# Editing an antibody Fv against bacterial glutaredoxin

Target, a bacterial glutaredoxin: MDLDVKMLGPGCRKCIEITNSIRQVIEENKIKAQIEQISSIDEIAEFGVLSTPAIVIGGDVKCVGRVPDRSEILSWLKKR

Starting Fv: VH: EVTLKESGPALVKPTQTLTLTCTFSGFSLSDRNMSVGWIRQPPGKALEWLANIFGNDDEAYNPSLKNRLTISKDTSKNQVVLTMTNMDPVDTATYYCARLRIRDNNVWGQGTMVTVSS VL: DIQMTQSPSSLSASVGDRVTITCLASEDIYGVLAWYQQKPGKAPKLLIYAASKLDSGVPSRFSGSGSGTDYTLTISSLQPEDFATYYCQQSLGETTTFGGGTKVEIK

Computed backbone of the complex, before any changes:
């Protein structure tokens, strides 16, 4: 079953950096996951987050407003 | 109904550490989508954001005050605690805790006035 | 870190006037901006989120606009109850920044 990864961000520099990092970790570790970009502020607001960018994996908000380390990303992708 | 209330000392001496507690209801910080923040306002001056704590245990701090601030939570008690070290008279302000979101449903506590004086 | 420059710092206007308040961000904030109203002795109240969306129950005379670094709050016809201080707030990234505030006095 593929993990659902949502990147909530309006296309800012951090948003691009996060998306690239997540994609790279998925590829390097051969993880079965799908990345969806949510760029509309209206849609982002429906998730109830304080700010952007935000990462949601499997329905859980994993971080908000920062660029996570690759080891963090890997741990989130291997754990539900 | 979402509510938040600040508690702590009204008077603190210079150099002392301030500890403020935010007690809230109507939501839980065990929900990873939730956050509580602290904002202060000196009399007659602008709002200044201090810190946020999130349901996933992430913390964010105002960079100009980062060395003086610690934020923590007790999810079972619906409490968030802010500690601010080395208080100075310029830190005299009303301190608010709030649930802030990009969308509507932002809720603020009533605020608590903290005076820093000898 | 993102700085918010709010102008004017204060203004006086008559009931019925159109009032415009501006916030300039030091960098693009992509519409992740809110406007708050604060009356003396009270906590701030959210008016506008996502740059242009009215919070529930906010009168339609309030509107927000802007993109990039430039954002504006407009009160189309000032009412006596609109005497207050107004703040913008950006929340792009880890930190949150408020503008310096605009005190609106009705005269």
């Amino acid at each position: 079953m593929d993990l659902d990864v949502k990147m909530l961000g309006p296309g800012c520099r951090k948003c691009i950096e996060i998306t690239n990092s997540i994609r790279q970790v998925i590829e390097e570790n051969k993880i079965k996951a799908q990345i969806e970009q949510i760029s509309s502020i209206d849609e982002i607001a429906e998730f109830g987050v304080l700010s952007t960018p935000a990462i949601v994996i499997g329905g859980d908000v994993k971080c908000v407003g920062r660029v996570p380390d690759r080891s963090e990303i890997l741990s989130w992708l291997k754990k539900r | 109904e979402v509510t938040l209330k600040e508690s702590g000392p009204a008077l603190v001496k210079p150099t002392q550490t301030l500890t403020l507690t935010c007690t809230f209801s109507g939501f839980s910080l065990s929900d990873r989508n939730m956050s509580v923040g602290w904002i202060r306002q000196p009399p007659g001056k602008a709002l200044e954001w201090l810190a946020n704590i999130f349901g996933n245990d992430d913390e964010a701090y105002n960079p100009s005050l980062k060395n003086r601030l610690t934020i923590s939570k007790d999810t079972s008690k619906n409490q968030v605690v802010l500690t601010m070290t080395n208080m100075d008279p310029v830190d005299t302000a009303t301190y608010y805790c709030a649930r802030l979101r990009i969308r509507d449903n932002n809720v603020w506590g009533q605020g608590t006035m903290v005076t820093v004086s000898s | 870190d993102i700085q918010m420059t709010q102008s004017p710092s204060s203004l006086s206007a008559s009931v019925g006037d159109r009032v415009t308040i501006t916030c300039l961000a030091s960098e693009d904030i992509y519409g992740v901006l809110a406007w708050y109203q604060q009356k003396p002795g009270k906590a701030p109240k959210l008016l506008i989120y996502a740059a242009s969306k009215l919070d529930s129950g906010v009168p339609s005379r309030f509107s927000g606009s802007g993109s990039g670094t430039d954002y504006t709050l407009t009160i189309s016809s000032l009412q006596p109850e609109d005497f207050a201080t107004y703040y913008c707030q950006q929340s792009l990234g880890e930190t949150t920044t408020f503008g310096g505030g605009t005190k609106v006095e009705i005269k």

The site centres on target Gly48 to Thr52, a loop that offers backbone hydrogen-bonding groups and the hydrophobic side chain of Leu50. Around it lie a target helix carrying Ile41, Asp42, Ala45 and Glu46, a strand from Asp60 to Val64 leading into Gly65 and Arg66, and the Pro10 to Cys12 loop.

Nothing here is measured: all structures and outcomes come from computational prediction. Numbering is sequential along each chain. Each step edits the template, meaning the best design so far, which is initially the starting Fv.

## 1. Light-chain Tyr30 to Val and Glu94 to Asp

With these edits in place, the binder is predicted to fall far short of the template. In the template, light-chain Tyr30 rests against target Pro10 and Cys12, while light-chain Glu94 lies along target Gly65 and Arg66, bonding backbone to backbone with Gly65. The variant yields no reliable complex. Both side chains shrink, so lost surface contact is a possible cause.

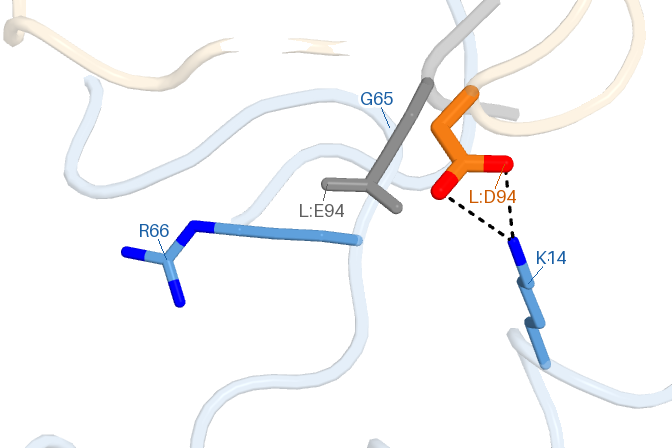
Light-chain Glu94 to Asp, with the old side chain gray, the new one orange, and target Lys14, Gly65 and Arg66 blue. In every panel, a dashed line is a polar contact in that particular model; the text counts only contacts that most of the models share.

## 2. Light-chain Glu94 to Asn and Thr96 to Leu

This variant is predicted to be affinity-enhancing and becomes the template. Light-chain Asn94 keeps the backbone bond to target Gly65 but no longer leans on Arg66. Light-chain Leu96 reaches target Leu50, whereas threonine has no stable partner, and heavy-chain Arg103 gains contact with target Gly48. Covering one leucine with another is a plausible benefit, though the two edits cannot be separated.

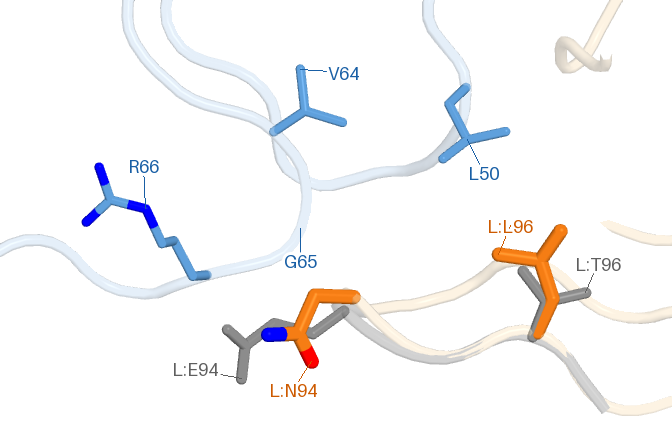
Light-chain Glu94 to Asn and Thr96 to Leu, with target Leu50, Val64, Gly65 and Arg66.

## 3. Heavy-chain Asn56 to Thr and Ile102 to Val

These edits leave a weaker predicted binder, so the template stands. Heavy-chain Thr56 trades a hydrogen bond to the target Lys62 backbone for packing along Val61 to Cys63. Heavy-chain Val102 loses the backbone bond to target Val49 and the contact with Ser51, and light-chain Ser91 releases target Ser51 and Thr52. New hydrogen bonds form along the target strand, but apparently do not compensate for a looser hold on the central loop.

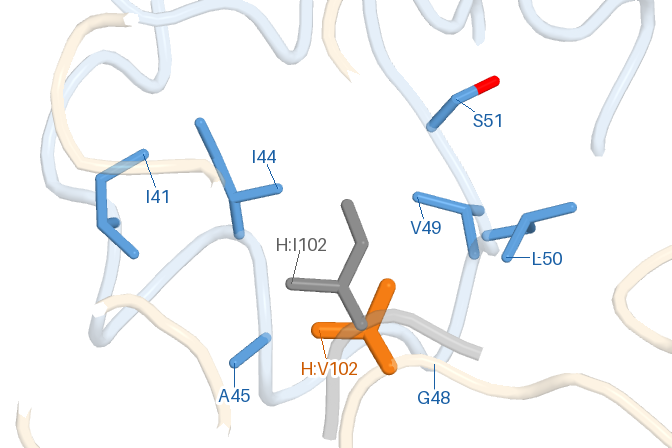
Heavy-chain Ile102 to Val, with target Ala45, Val49, Leu50 and Ser51.

## 4. Heavy-chain Phe54 to Ile and Arg103 to Thr

With this pair in place, the modelled binder underperforms the template. Heavy-chain Phe54 spans target Leu50 and Val64, whereas isoleucine reaches only Val64. Heavy-chain Thr103 still meets target Ala45, but lacks arginine's contact with Gly48 and its salt bridge and hydrogen bond to Glu46. Either loss of reach could account for the decline.

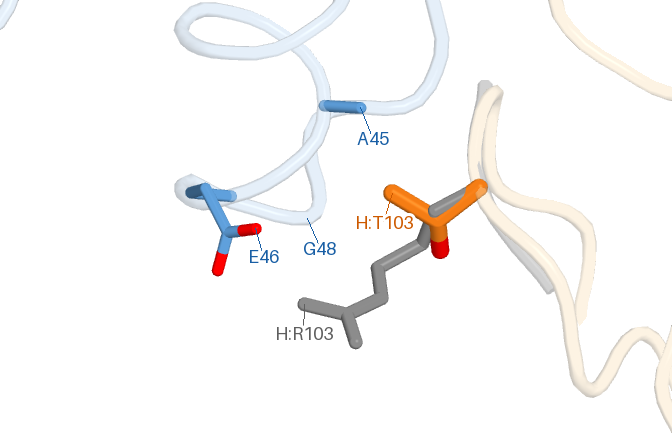
Heavy-chain Arg103 to Thr, with target Ala45, Glu46 and Gly48.

## 5. Heavy-chain Phe54 to Ala and Arg103 to Ile

This variant is computed to be strongly affinity-lowering, and no dependable binding geometry emerges. Alanine removes the ring that covers target Leu50 and Val64, and an isoleucine side chain cannot pair with target Glu46. The steeper fall than in step 4 may reflect the deeper truncation, the loss of polarity, or both.

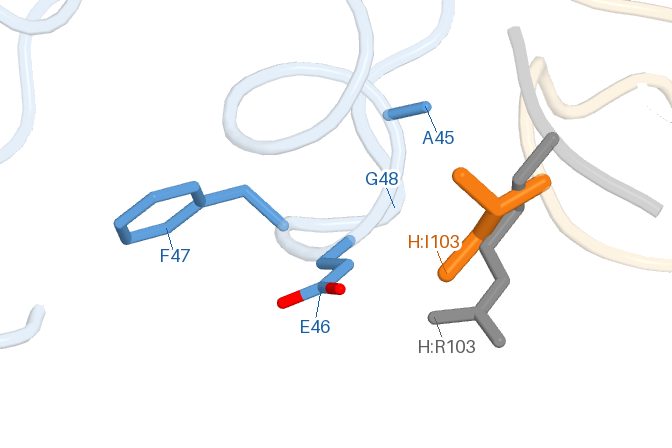
Heavy-chain Arg103 to Ile, with target Ala45 through Gly48.

## 6. Heavy-chain Arg32 to Lys and light-chain Tyr49 to Arg

The pair leaves the Fv a weaker binder in the prediction. Heavy-chain Arg32 forms a salt bridge with target Asp60, but lysine merely grazes Val61, so keeping the charge does not keep the interaction. Light-chain Arg49, in the framework, replaces a faint contact with target Ala45 by a salt bridge to Asp42. That new charge pair is not enough to put the variant ahead.

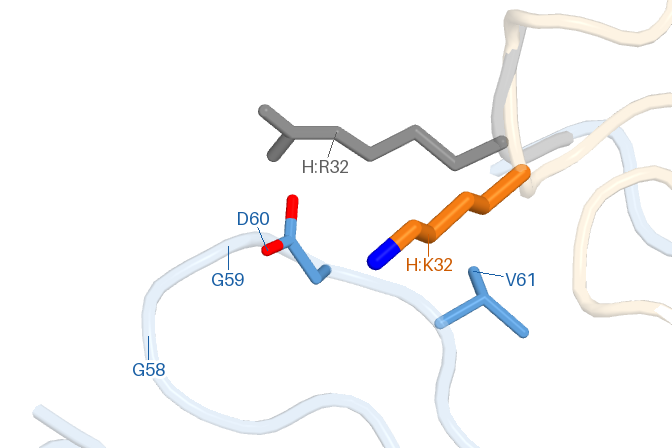
Heavy-chain Arg32 to Lys, with target Gly59, Asp60 and Val61.

## 7. Heavy-chain Asn52 to Ile and light-chain Ala50 to Ser

With these edits, the binder is expected to trail the template by a wide margin. Heavy-chain Ile52 contacts target Leu50, as asparagine does. Light-chain Ala50 sits against target Ile41, whereas serine only brushes Ile41 and Ala45, perhaps because a hydroxyl suits this nonpolar patch poorly. Light-chain Ser91 also exchanges its backbone bond with target Thr52 for a bond to Leu50, suggesting a shifted central loop contact.

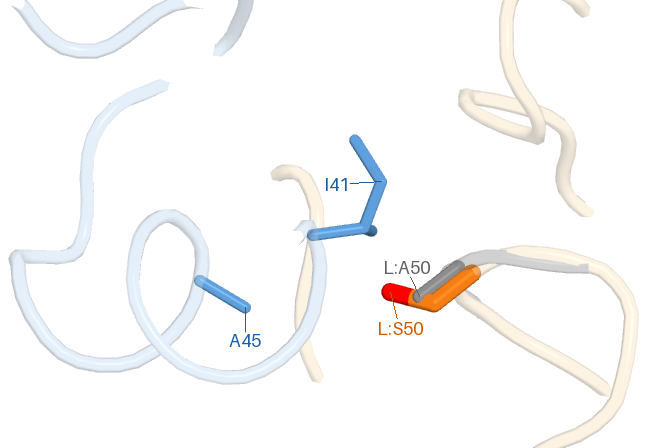
Light-chain Ala50 to Ser, with target Ile41 and Ala45.

## 8. Heavy-chain Asn33 to Arg and Arg101 to Gln

The prediction marks this variant as affinity-lowering. Heavy-chain Arg33 retains contact with target Val61 but loses asparagine's hydrogen bond to the Phe47 backbone. Heavy-chain Gln101 lies against target Gly48, just as arginine does. The missing bond is the most visible explanation, though neither edit is tested alone.

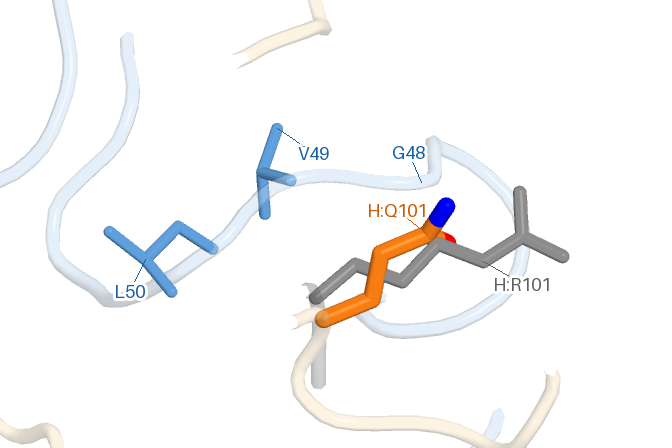
Heavy-chain Arg101 to Gln, with target Gly48, Val49 and Leu50.

## 9. Heavy-chain Asn33 to Arg and Arg101 to Trp

These edits leave predicted binding weaker. Heavy-chain Arg33 again lacks the bond to target Phe47 and now only skims the surface. Heavy-chain Trp101 keeps the contact with target Gly48, but other contacts to target Gly48, Ser51 and Thr52 disappear. The extra bulk may disturb how the central loop is seated.

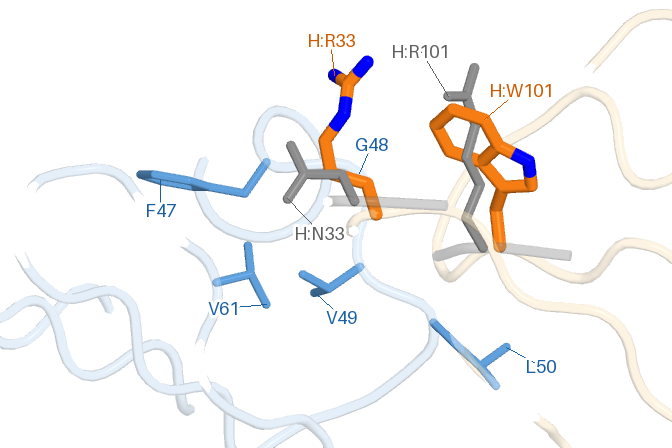
Heavy-chain Asn33 to Arg and Arg101 to Trp, with target Phe47 through Leu50 and Val61.

## 10. Light-chain Tyr30 to Gln and Tyr49 to Ile

With both tyrosines replaced, the binder is predicted to underperform the template severely and cannot be placed with confidence. In the template, light-chain Tyr30 covers target Pro10, Gly11 and Cys12, while light-chain Tyr49 hardly reaches target Ala45. Aromatic rings stack well on proline and exposed backbone, so, together with step 1, this suggests that the ring over the loop matters.

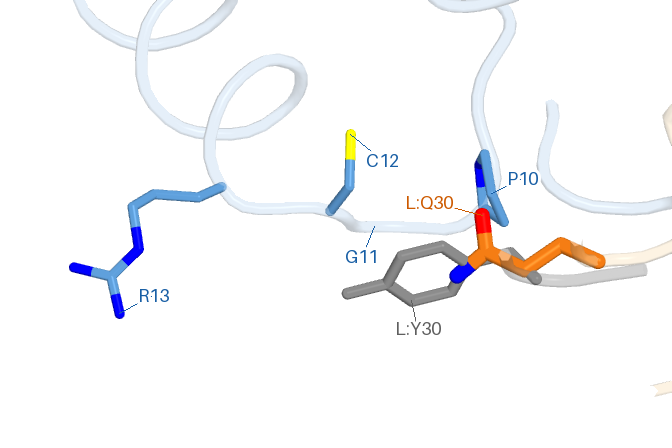
Light-chain Tyr30 to Gln, with target Pro10 through Arg13.

## 11. Heavy-chain Arg101 to Leu and light-chain Lys53 to Arg

This variant is modelled as affinity-enhancing, and both edits enter the template. Light-chain Arg53 turns a simple contact with target Asp42 into a salt bridge, plausibly helped by its longer reach. Heavy-chain Leu101 gives up packing against target Gly48 for glancing contact with Gly48 to Leu50. Heavy-chain Arg32 loses its salt bridge to target Asp60, and light-chain Leu96 leaves target Leu50, while heavy-chain Asp58 gains packing against target Arg66. The new salt bridge may help, but these mixed changes only partly explain the gain.

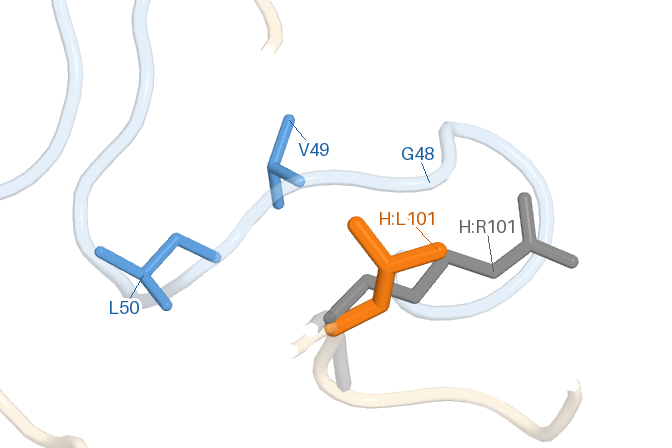
Heavy-chain Arg101 to Leu, with target Gly48, Val49 and Leu50.

## 12. Heavy-chain Ser35 to Trp and Arg103 to Leu

The pair leaves a far weaker predicted binder, without a trustworthy pose. In the template, heavy-chain Ser35 touches target Leu50 and heavy-chain Arg103 touches target Ala45. Tryptophan may be too large for the serine's space, and leucine removes a positive charge beside the acidic target helix.

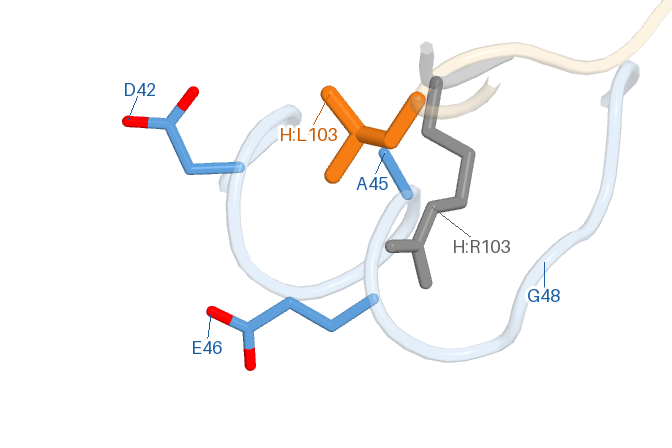
Heavy-chain Arg103 to Leu, with target Asp42, Ala45, Glu46 and Gly48.

## 13. Heavy-chain Arg32 to Phe and light-chain Gly93 to Asn

With these edits in place, computed binding drops far below the template's. Heavy-chain Phe32 cannot make the hydrogen bond that arginine now donates to the target Phe47 backbone, and only grazes Val61. Light-chain Asn93 preserves glycine's backbone bonds to target Ser51 and Thr52 and adds contact with Lys14. Its neighbours rearrange, however, and light-chain Asn94 loses its bond to target Gly65. Glycine may permit a loop shape that asparagine disturbs.

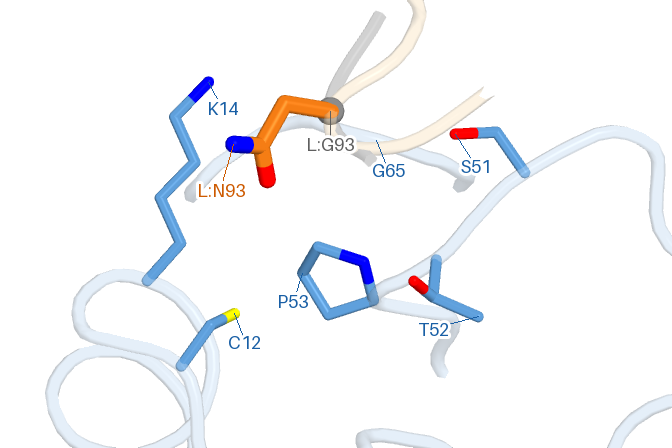
Light-chain Gly93 to Asn, with target Lys14, Ser51, Thr52 and Gly65.

## 14. Heavy-chain Asn33 to Arg and light-chain Asn94 to Asp

This variant is predicted to be affinity-lowering. Heavy-chain Arg33 keeps the contact with target Val61, and light-chain Asp94 holds target Gly65 while adding a salt bridge to Lys14. These direct contacts do not explain the decline. One possible cost lies next door, where heavy-chain Arg32 now approaches the like charge of target Lys62.

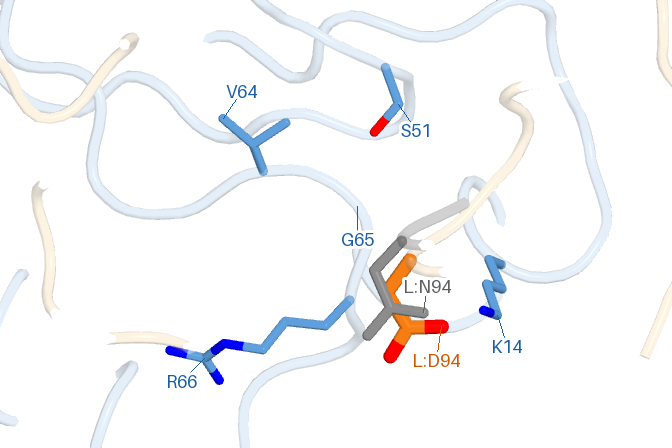
Light-chain Asn94 to Asp, with target Lys14, Gly65 and Arg66.

## 15. Light-chain Tyr30 to Ser and Asn94 to Arg

These edits leave the Fv a much weaker binder by prediction, and its placement is uncertain. Serine is probably too small to cover target Pro10 to Cys12 as tyrosine does. Arginine, replacing the asparagine that rests on target Gly65, could also be repelled by target Lys14 and Arg66.

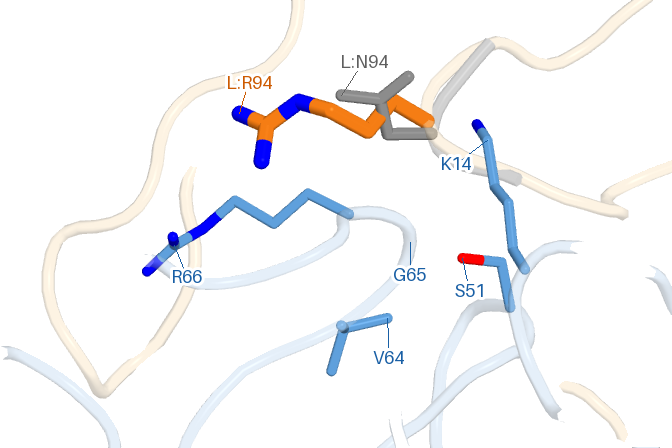
Light-chain Asn94 to Arg, with target Lys14, Gly65 and Arg66.

## 16. Heavy-chain Arg32 to Lys and Leu100 to Ile

With this pair in place, the binder is expected to perform far worse than the template. Heavy-chain Lys32 loses the hydrogen bond to target Phe47 and scarcely meets Val61. Heavy-chain Ile100 sits more firmly against target Leu50 than leucine does. The lysine disengages as in step 6, but the contacts do not account for so large a fall.

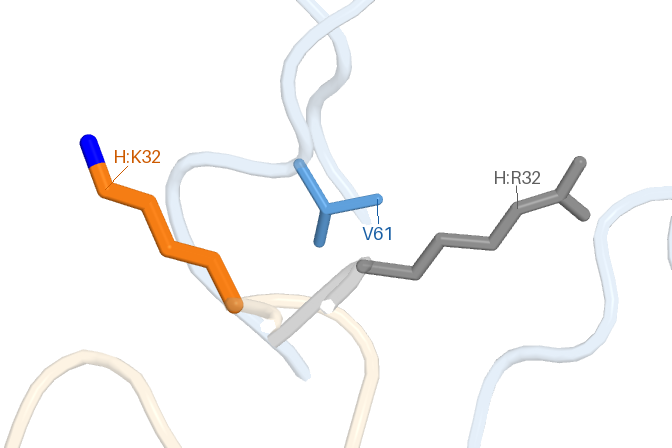
Heavy-chain Arg32 to Lys near target Val61, with the old binder laid onto the new pose.

## 17. Heavy-chain Arg32 to Thr and Leu101 to Arg

This variant is computed to be affinity-enhancing and becomes the template. Heavy-chain Thr32 nestles against target Asp60 and Val61 and hydrogen-bonds to the Val61 backbone, while heavy-chain Asn33 takes over the bond to target Phe47. The restored heavy-chain Arg101 lies on target Gly48 again. Light-chain Leu92 and Leu96 gain contact with target Thr52 and Leu50, respectively. A short hydroxyl side chain seems to suit the strand, although the reversion may share the credit.

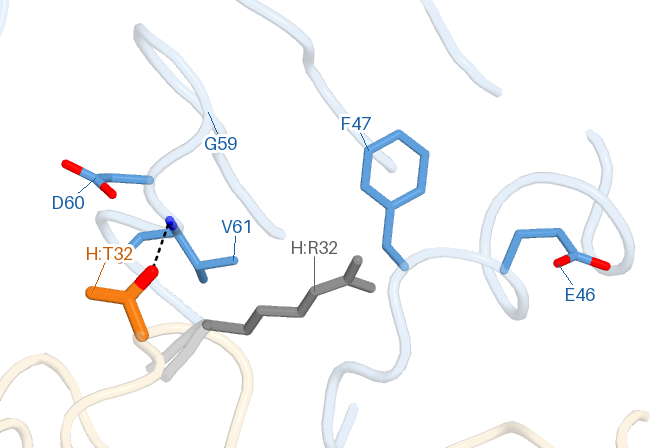
Heavy-chain Arg32 to Thr, with target Phe47, Asp60 and Val61.

## The resulting design

The step 17 design is the best overall and is predicted to bind far better than the start, with a confidently modelled interface. It carries heavy-chain Arg32 to Thr and light-chain Lys53 to Arg, Glu94 to Asn and Thr96 to Leu.

Final Fv: VH: EVTLKESGPALVKPTQTLTLTCTFSGFSLSDTNMSVGWIRQPPGKALEWLANIFGNDDEAYNPSLKNRLTISKDTSKNQVVLTMTNMDPVDTATYYCARLRIRDNNVWGQGTMVTVSS VL: DIQMTQSPSSLSASVGDRVTITCLASEDIYGVLAWYQQKPGKAPKLLIYAASRLDSGVPSRFSGSGSGTDYTLTISSLQPEDFATYYCQQSLGNTLTFGGGTKVEIK

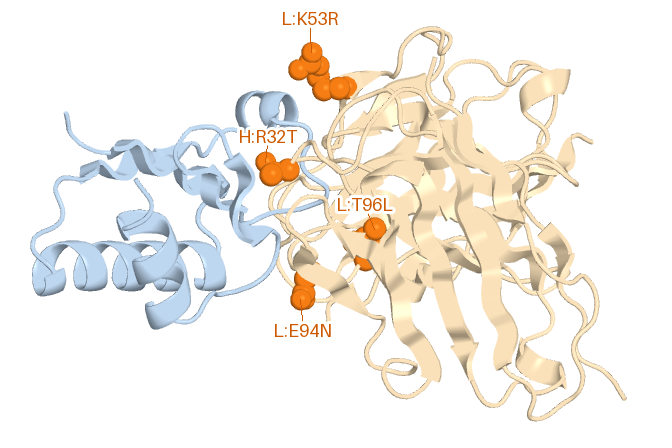
The whole final complex, with the target pale blue, the binder pale orange, and side chains that differ from the start as orange spheres.

## What this target wants from a binder

Because the edits come in pairs, preferences at single positions are inferences. At the centre, the predictions favor backbone pairing with the target loop: heavy-chain Ile102 with target Val49, and light-chain Ser91 and Gly93 with target Thr52. They also favor hydrophobic cover for target Leu50, supplied by heavy-chain Phe54 and light-chain Leu96.

Around that centre, they favor an aromatic light-chain Tyr30 over target Pro10 to Cys12, a small nonpolar light-chain Ala50 against target Ile41, and a neutral light-chain Asn94 at target Gly65. The acidic helix suits long, positive side chains, namely light-chain Arg53 and heavy-chain Arg103. Exposed target backbone suits short polar ones, namely heavy-chain Thr32, Asn33 and Asn56.

The predictions disfavor designs that strip the ring from light-chain Tyr30 or heavy-chain Phe54, enlarge heavy-chain Asn33, heavy-chain Ser35 or light-chain Gly93, remove the charge of heavy-chain Arg103, or put lysine or phenylalanine at heavy-chain position 32. An added salt bridge does not guarantee a gain, and the favored designs all keep their aromatic packing and their backbone bonds to the central loop.